# Side-chain requirements of a nanobody interface with a PEGA domain-containing protein

A surface made of strands and loops asks two things of a binder: it must cover nonpolar patches, and it must replace the water around any charged groups and backbone atoms that it buries. The site considered here, on a PEGA domain-containing protein from Bacteroidia, poses this problem with a mixture of acidic, amide and aromatic side chains.

Target sequence: MKKLIFFFFAIISFTACGPHLYNTMSAGKDNASFIVVVTNGQSYADVSVIVDGESFPVEKVYKLKRIRKAHPISITPGKHDIKVVSGVNTLIEENIFIGLQETKKIVLQ

Starting nanobody: QVQLVESGGGLVQVGGSLRLSCVVSGSVPSLNLVGWYRQAPGKRREMVADIYSDGRTYYAGSVKGRFTISRDNAKKTSYLQMNNVKPEDTGVYYCRLLTKSSYWGQGTQVTVSS

The predicted pose of the binder on its target:
Amino acid sequence: MKKLIFFFFAIISFTACGPHLYNTMSAGKDNASFIVVVTNGQSYADVSVIVDGESFPVEKVYKLKRIRKAHPISITPGKHDIKVVSGVNTLIEENIFIGLQETKKIVLQ
Amino acid sequence: QVQLVESGGGLVQVGGSLRLSCVVSGSVPSLNLVGWYRQAPGKRREMVADIYSDGRTYYAGSVKGRFTISRDNAKKTSYLQMNNVKPEDTGVYYCRLLTKSSYWGQGTQVTVSS
């Protein structure tokens, strides 16, 4: 069996400063939080974010500098189990806590 | 108990228009996010459009300029106006309500014929 090499990246979780995609002029009242997936390196295809077992496909993984094009995945605030997959490969798996209206930026390498 | 019911799906010709509705019943906080998603056969369910409680909208790149999401809070209803439809718009369309939990409707079929 051939050895498969996967990159797993620890993502520097910025304080929601990058994406004000839907919050810039909002009253910030929706009971929602957000996940955005971008890449700072290679291209990724067939990407999904799995949130507590629920799959959310990512139409396109934009480069970090084009994060404003990325549509955020909307989730409830609080604790979540997050898995980012590309095809059958798990790229990231973590348990997170996300605050109300906070955006977690996931940067793939 | 929250329930979402989509309607307005059906057969539409390429270049035509169709309006989908999502009616929310049950006790719903006034601050909520409504989204429309679609799933074509053999494909993953994808986001189409979101509308926030403040009326701001977001669209997938594949539908931007052709589809319009709106909401009527008095009727507890969201609409998806689909204009200039393409064959790739074929699929089951679901509405999603995000509040304390994520709720989904049963879906309505849209079929675009040439």

All structures and mutational effects come from computation and interface scoring, and none has been measured. Residues are numbered sequentially along each chain rather than by an antibody scheme. Target residues are identified as such, and all others belong to the nanobody. Each mutant is built on and compared with the current lead, initially the starting design.

## CDR3 and the neighbouring CDR2 contacts

The first mutation, K100->R, replaces a CDR3 lysine that only grazes target N31 and T76. Predicted affinity is essentially unchanged, and lysine stays. Arginine makes the same marginal contacts, so exchanging one cation for another seems to offer the target nothing new.

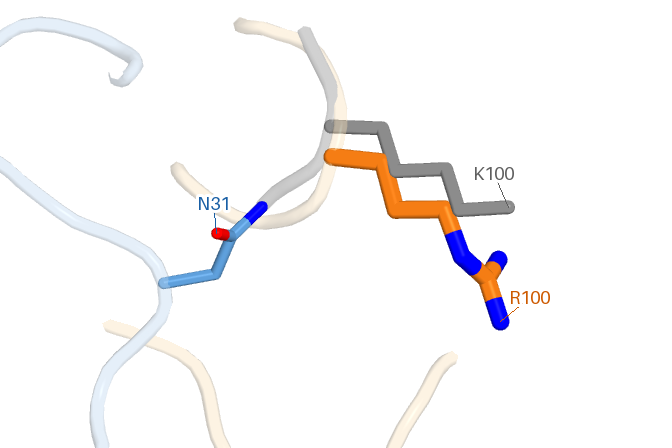
K100->R beside target N31, with the old side chain in gray, the new one in orange and target residues in blue. Each close-up shows one of several predicted models, with close polar atoms joined by dashes; the text follows the consensus of the predictions, so the two can differ.

L98->Y/T99->L alters adjacent CDR3 residues: L98 lies against target A32, S74, I75 and T76, while the backbone of T99 hydrogen-bonds to target N31. The mutant is inferior by the score and is set aside. The backbone bond survives, but tyrosine loses target T76. Elsewhere, CDR1 trades contact with target K29 for D30 and N31, and framework R44 loses contacts with target D46 and V47. The larger side chains may shift the whole nanobody, although their effects cannot be separated here.

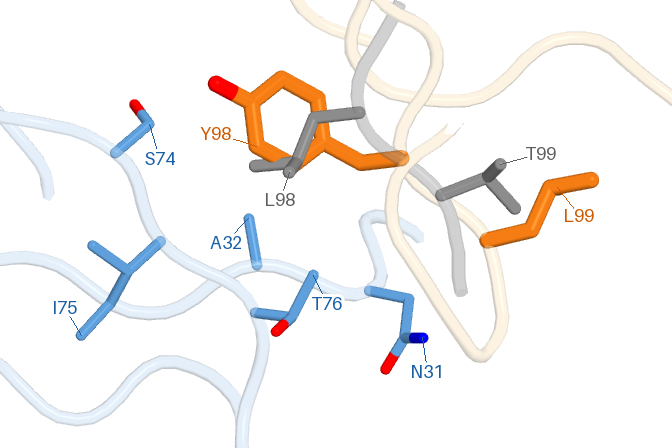
L98->Y/T99->L with target N31, A32, S74, I75 and T76.

In CDR2, T57->Y changes a residue with no persistent target contact. The score does not distinguish the mutant from the current lead, which is retained. Tyrosine finds no steady partner either, suggesting that this position contributes little to the interface.

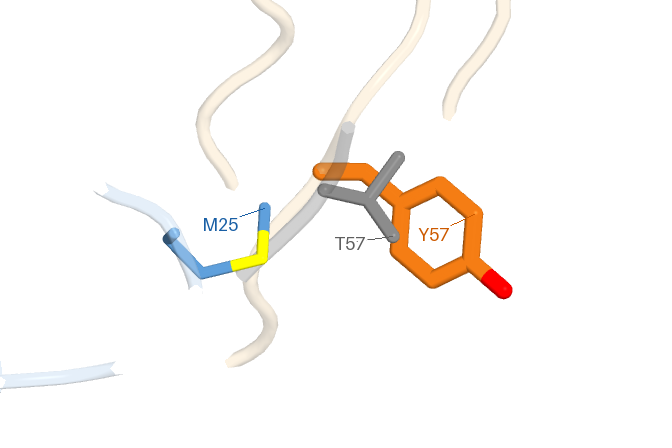
T57->Y shown with target M25.

R56->T/L98->Y replaces the CDR2 arginine resting on target S26, together with the leucine that covers target A32 and S74 to T76. Predicted affinity is lower, and neither mutation is kept. T56 merely brushes target T24. Y98 contacts target S74 and I75 and bonds to the backbone of the former, but leaves target A32 and T76, while CDR1 and R44 again rearrange. Tyrosine at 98 is common to both inferior mutants and is the likelier cause, though it is not tested alone.

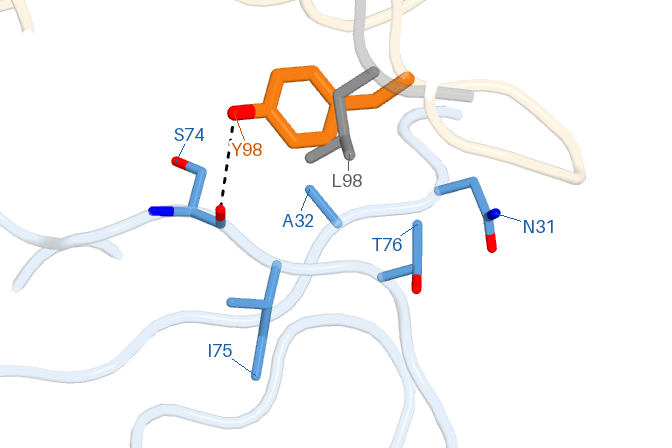
The L98->Y mutation with target N31, A32, S74, I75 and T76.

## CDR2 and the surface around target H71 and D30

D50->Y puts an aromatic ring in place of the aspartate that hydrogen-bonds to target H71. This mutant is far inferior by the score, so aspartate remains. The complex can no longer be modelled with confidence. A short carboxylate is a natural partner for histidine, and tyrosine probably both removes that pairing and crowds the site.

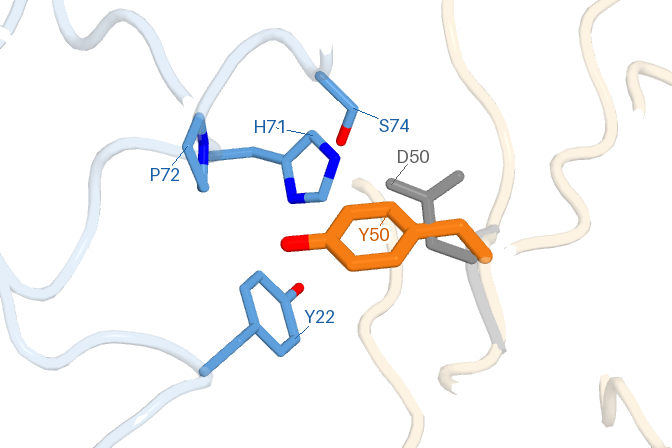
D50->Y superimposed on the earlier design's pose, with target Y22, H71, P72 and S74.

R56->K substitutes lysine for the arginine lying against target S26. Predicted affinity holds level, and the current lead stands. Lysine makes no lasting contact, which implies that the arginine's contact is worth little in this background.

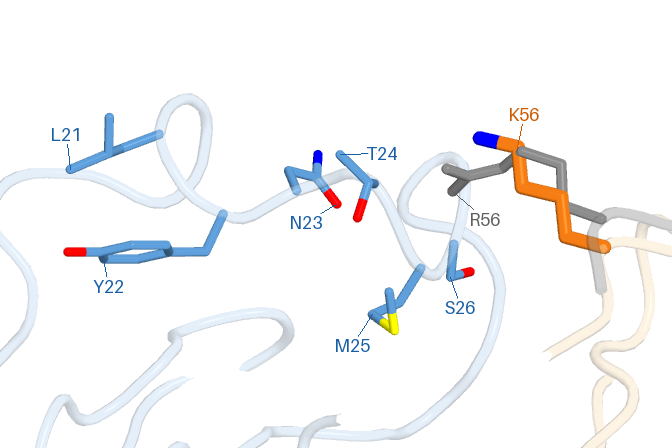
R56->K alongside target residues L21 to S26.

Y52->I/Y58->D exchanges two CDR2 tyrosines, of which Y52 rests on target D30 and Y58 on target H71. The result is a much lower predicted affinity, and the pair is discarded. No reliable binding arrangement emerges. Losing both rings plausibly removes much of the surface that CDR2 presents, but the share of each is unresolved.

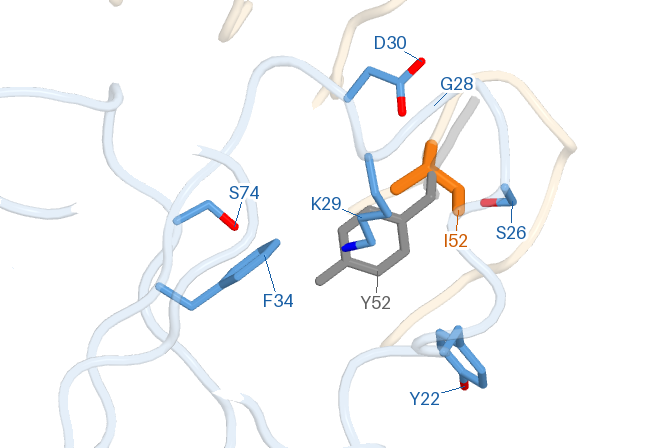
The Y52->I mutation with target residues including K29, D30, F34 and S74.

## CDR3 between target N31 and T76

S101->G removes a CDR3 side chain that makes only glancing contact with target T76. The mutant is superior by the score and becomes the current lead. Glycine touches the same residue just as lightly, so the contacts do not explain the gain. Its greater backbone freedom may let the loop settle more comfortably.

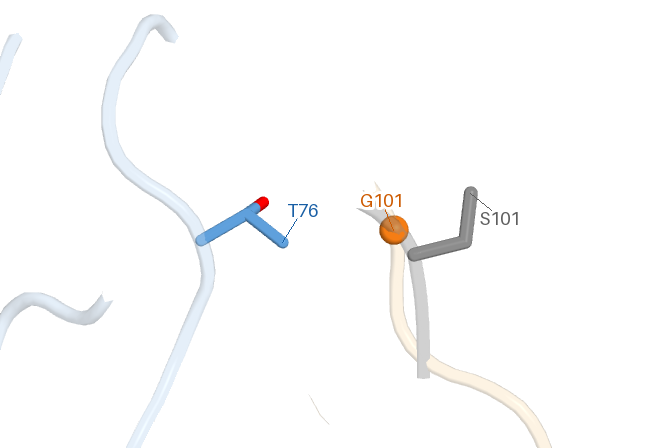
S101->G next to target T76.

L98->V/K100->R shortens the leucine spanning target A32, S74, I75 and T76 and replaces the lysine near target N31 and T76. Predicted affinity is higher, and both mutations are carried forward. Valine retains only target A32. Meanwhile L33 reaches target S74 and R56 bonds to the backbone of target T24, although R44 loses contacts and T99 loses its backbone bond. A smaller residue at 98 may allow the other loops to seat better, consistent with the tyrosine mutants. The earlier neutrality of K100->R points to valine as the main contributor, without isolating it.

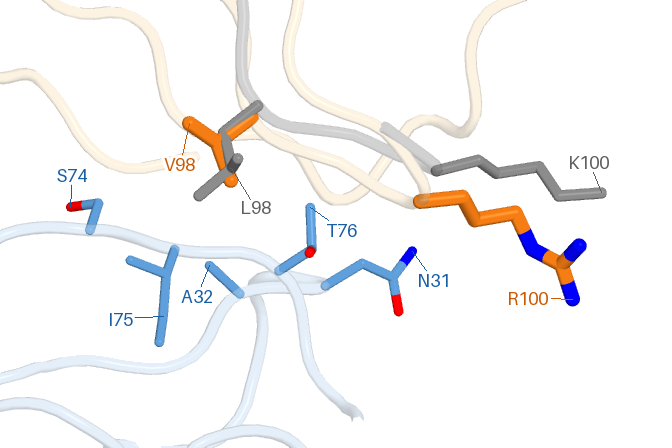
L98->V/K100->R with target N31, A32, S74, I75 and T76.

## The target loop from T24 to D30 and the adjoining strands

R56->Y/R96->G replaces two arginines. R56 now bonds to the backbone of target T24, while R96, in CDR3, lies on target F56 and bonds to the backbone of target S74. By the score the mutant is greatly inferior, and it is not adopted. Its position on the target is uncertain. Either the lost hydrogen bonds or the reduced positive charge near acidic target residues could be responsible, and neither mutation can be singled out.

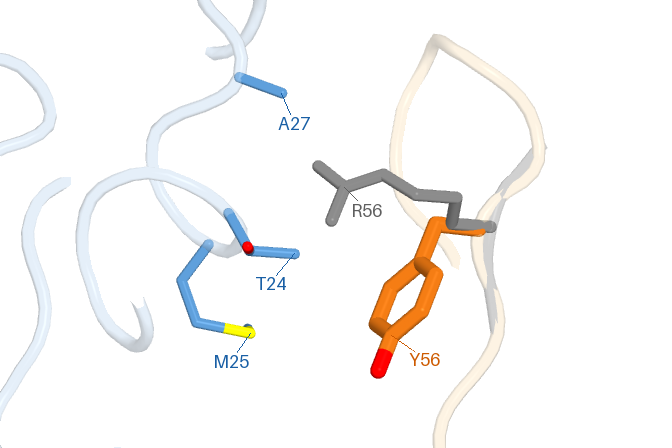
R56->Y superimposed on the earlier design's pose, with target T24, M25 and A27.

In CDR1, N32->R lengthens a residue that lightly touches target D30. Predicted affinity falls sharply, so asparagine is retained. The prediction yields no dependable complex. Although a nearby aspartate could in principle pair with arginine, there may be too little room against the target loop for so long a side chain.

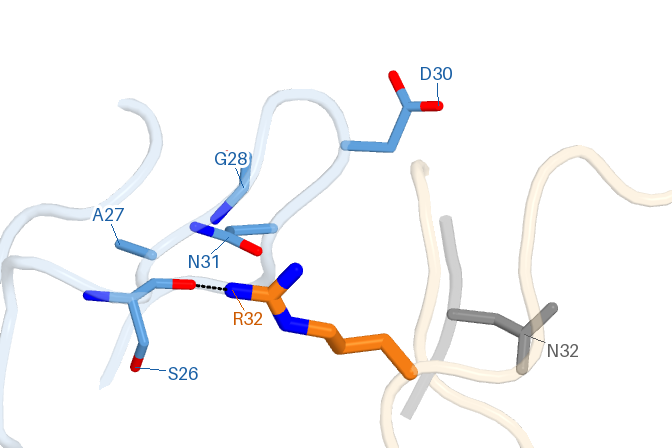
N32->R with target S26, A27, G28, D30 and N31.

Y52->I, on its own, changes a tyrosine that in the current lead contacts target M25, D30 and F34. The mutant proves far inferior by the score and is dropped. Isoleucine keeps only target M25. A short, branched side chain apparently cannot bridge the loop and the strand as the flat ring does.

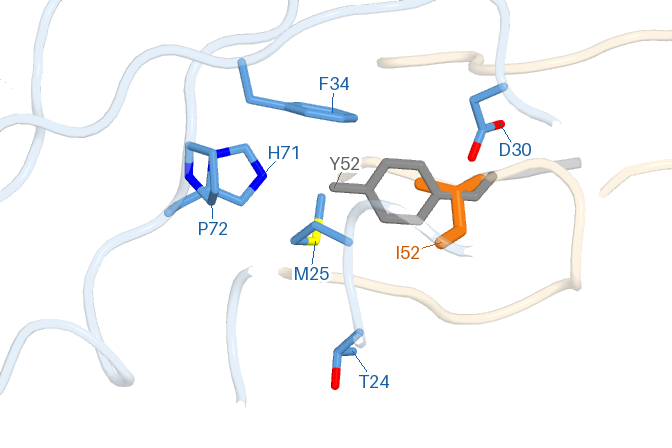
Y52->I with target T24, M25, D30, F34, H71 and P72.

Y52->W places a larger aromatic group at the same junction of target M25, D30 and F34. Predicted affinity is much lower, and tyrosine stays. Tryptophan contacts only target D30, suggesting that aromatic character is insufficient and that the size or hydroxyl group of tyrosine matters.

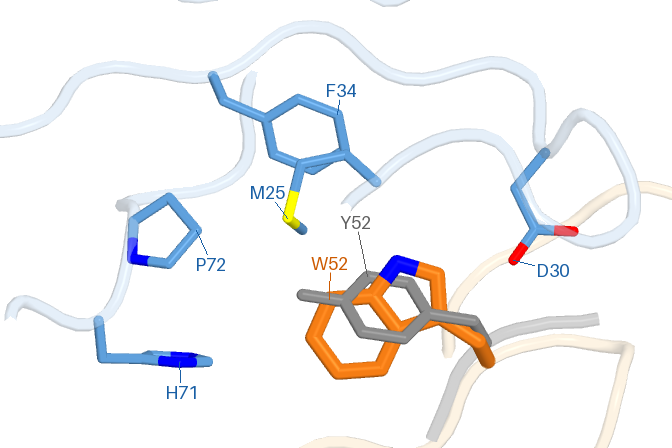
Y52->W with target M25, D30, F34, H71 and P72.

Y52->L/G101->N replaces that bridging tyrosine along with the glycine bordering target T76. The score places this mutant far below the current lead, which is unchanged. Leucine holds only target D30, and N101 remains marginal to target T76. The other mutants at 52 make the missing tyrosine a likely cause, although giving up glycine may add to the loss.

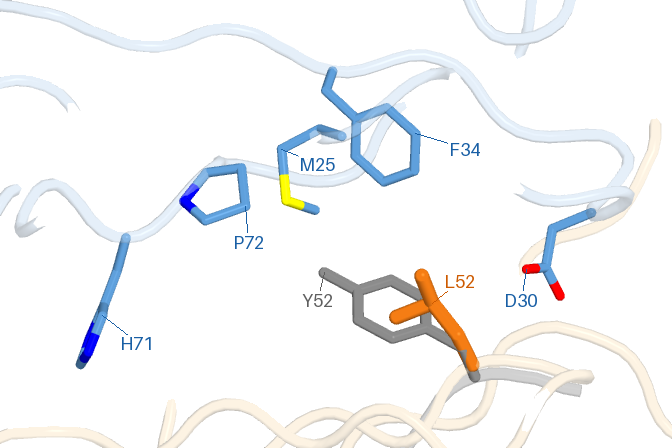
The Y52->L mutation with target M25, D30, F34, H71 and P72.

## CDR3 at target N31, F56 and S74

T99->N changes a threonine that now only skims target N31 and T76. Predicted affinity rises, making this mutant the current lead. Asparagine hydrogen-bonds to target N31. Its amide reaches farther than the threonine hydroxyl and can both donate and accept, which probably suits the target's own amide.

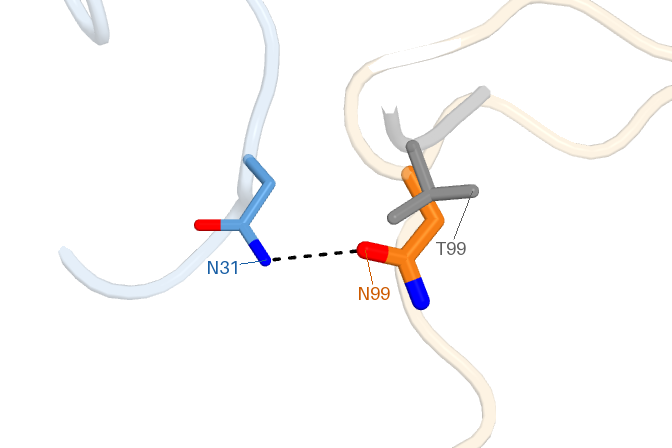
T99->N beside target N31.

R96->H replaces the arginine that lies on target F56 and bonds to the backbone of target S74. The mutant is inferior by the score and is not kept. Histidine preserves the contact with target F56 but lacks the backbone bond. V98 gains contact with target S74, I75 and T76, while N99 and R100 lose their hold on target N31. Arginine's reach may therefore help position the whole of CDR3.

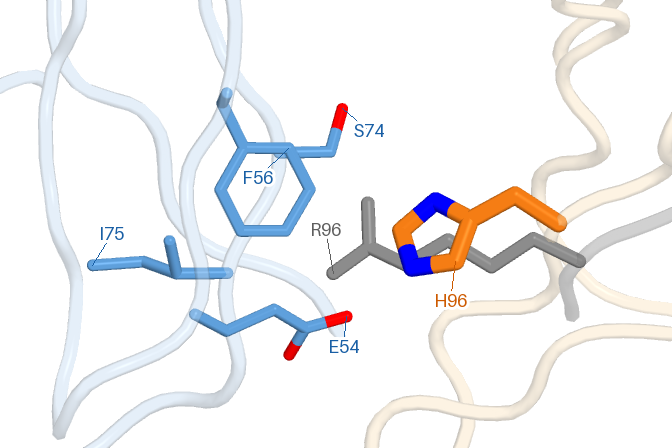
R96->H with target E54, F56, S74 and I75.

R96->L/N99->G changes the same arginine, with its contacts to target F56 and S74, and the asparagine bonded to target N31. A large drop in predicted affinity follows, leaving the current lead in place. The nanobody cannot be placed reliably. Neither new residue can form a side-chain hydrogen bond, so CDR3 probably loses polar anchoring, though the individual costs are unknown.

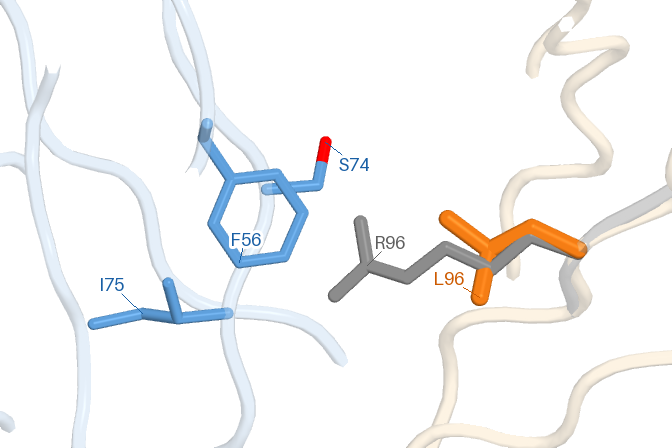
R96->L superimposed on the earlier design's pose, with target F56, S74 and I75.

R100->M removes the charge from a residue that rests against target N31 and shares a backbone-to-backbone hydrogen bond with it. The two designs are comparable by the score, and arginine is retained. Methionine preserves both interactions and adds contact with target P77, while R56 loses its bond to target T24. Position 100 seems to contribute chiefly through its main chain.

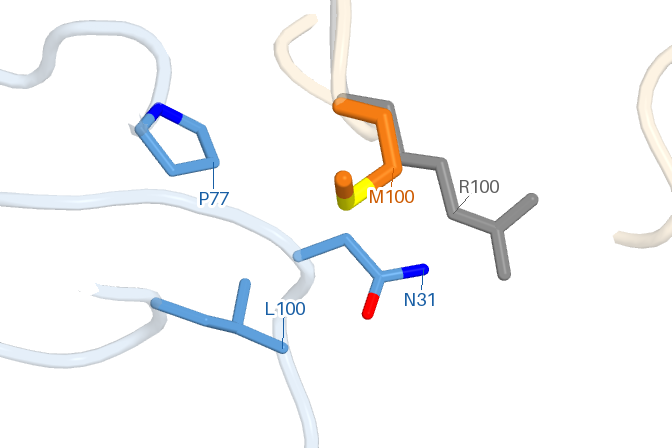
R100->M with target N31, P77 and L100.

## The interface as a whole

The best design carries L98->V/T99->N/K100->R/S101->G, all in CDR3. Its predicted affinity is far higher than that of the starting nanobody, and its interface is modelled with confidence.

Final sequence: QVQLVESGGGLVQVGGSLRLSCVVSGSVPSLNLVGWYRQAPGKRREMVADIYSDGRTYYAGSVKGRFTISRDNAKKTSYLQMNNVKPEDTGVYYCRLVNRGSYWGQGTQVTVSS

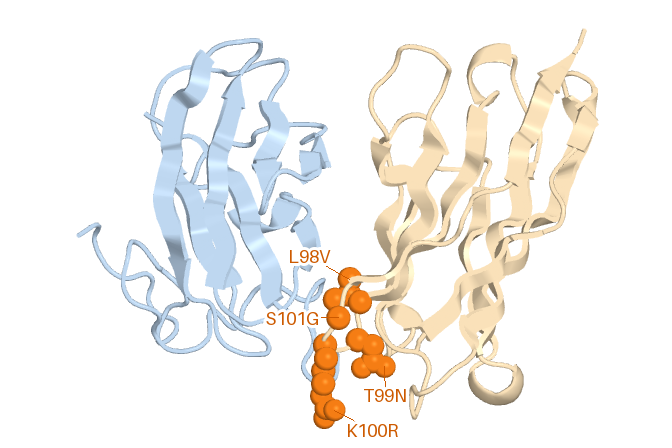
The final complex, with the target in pale blue, the nanobody in pale orange and side chains that differ from the start as orange spheres.

The predictions favor a binder whose CDR2 fits closely around target D30 and H71. This means tyrosine at 52, spanning target M25, D30, F34 and H71, and aspartate at 50, bonded to target H71. Y58 and M47 also cover that histidine, while N32, L33 and S53 engage target D30. Framework R44, G61 and W104 add hydrogen bonds to target S48, E59 and E54, respectively, but their importance is untested.

In CDR3, the predictions favor arginine at 96 to reach both target F56 and the backbone of target S74, asparagine at 99 to pair with target N31, glycine at 101, and probably a compact nonpolar residue at 98. Positions 57 and 100 tolerate the substitutions examined, and 56 accepts lysine in the starting background. The changes to avoid are bulky replacements at 32, 50 and probably 98, aliphatic or larger aromatic residues at 52, and shorter side chains at 96. In these models, the target favors side chains of suitable length and polarity over added bulk.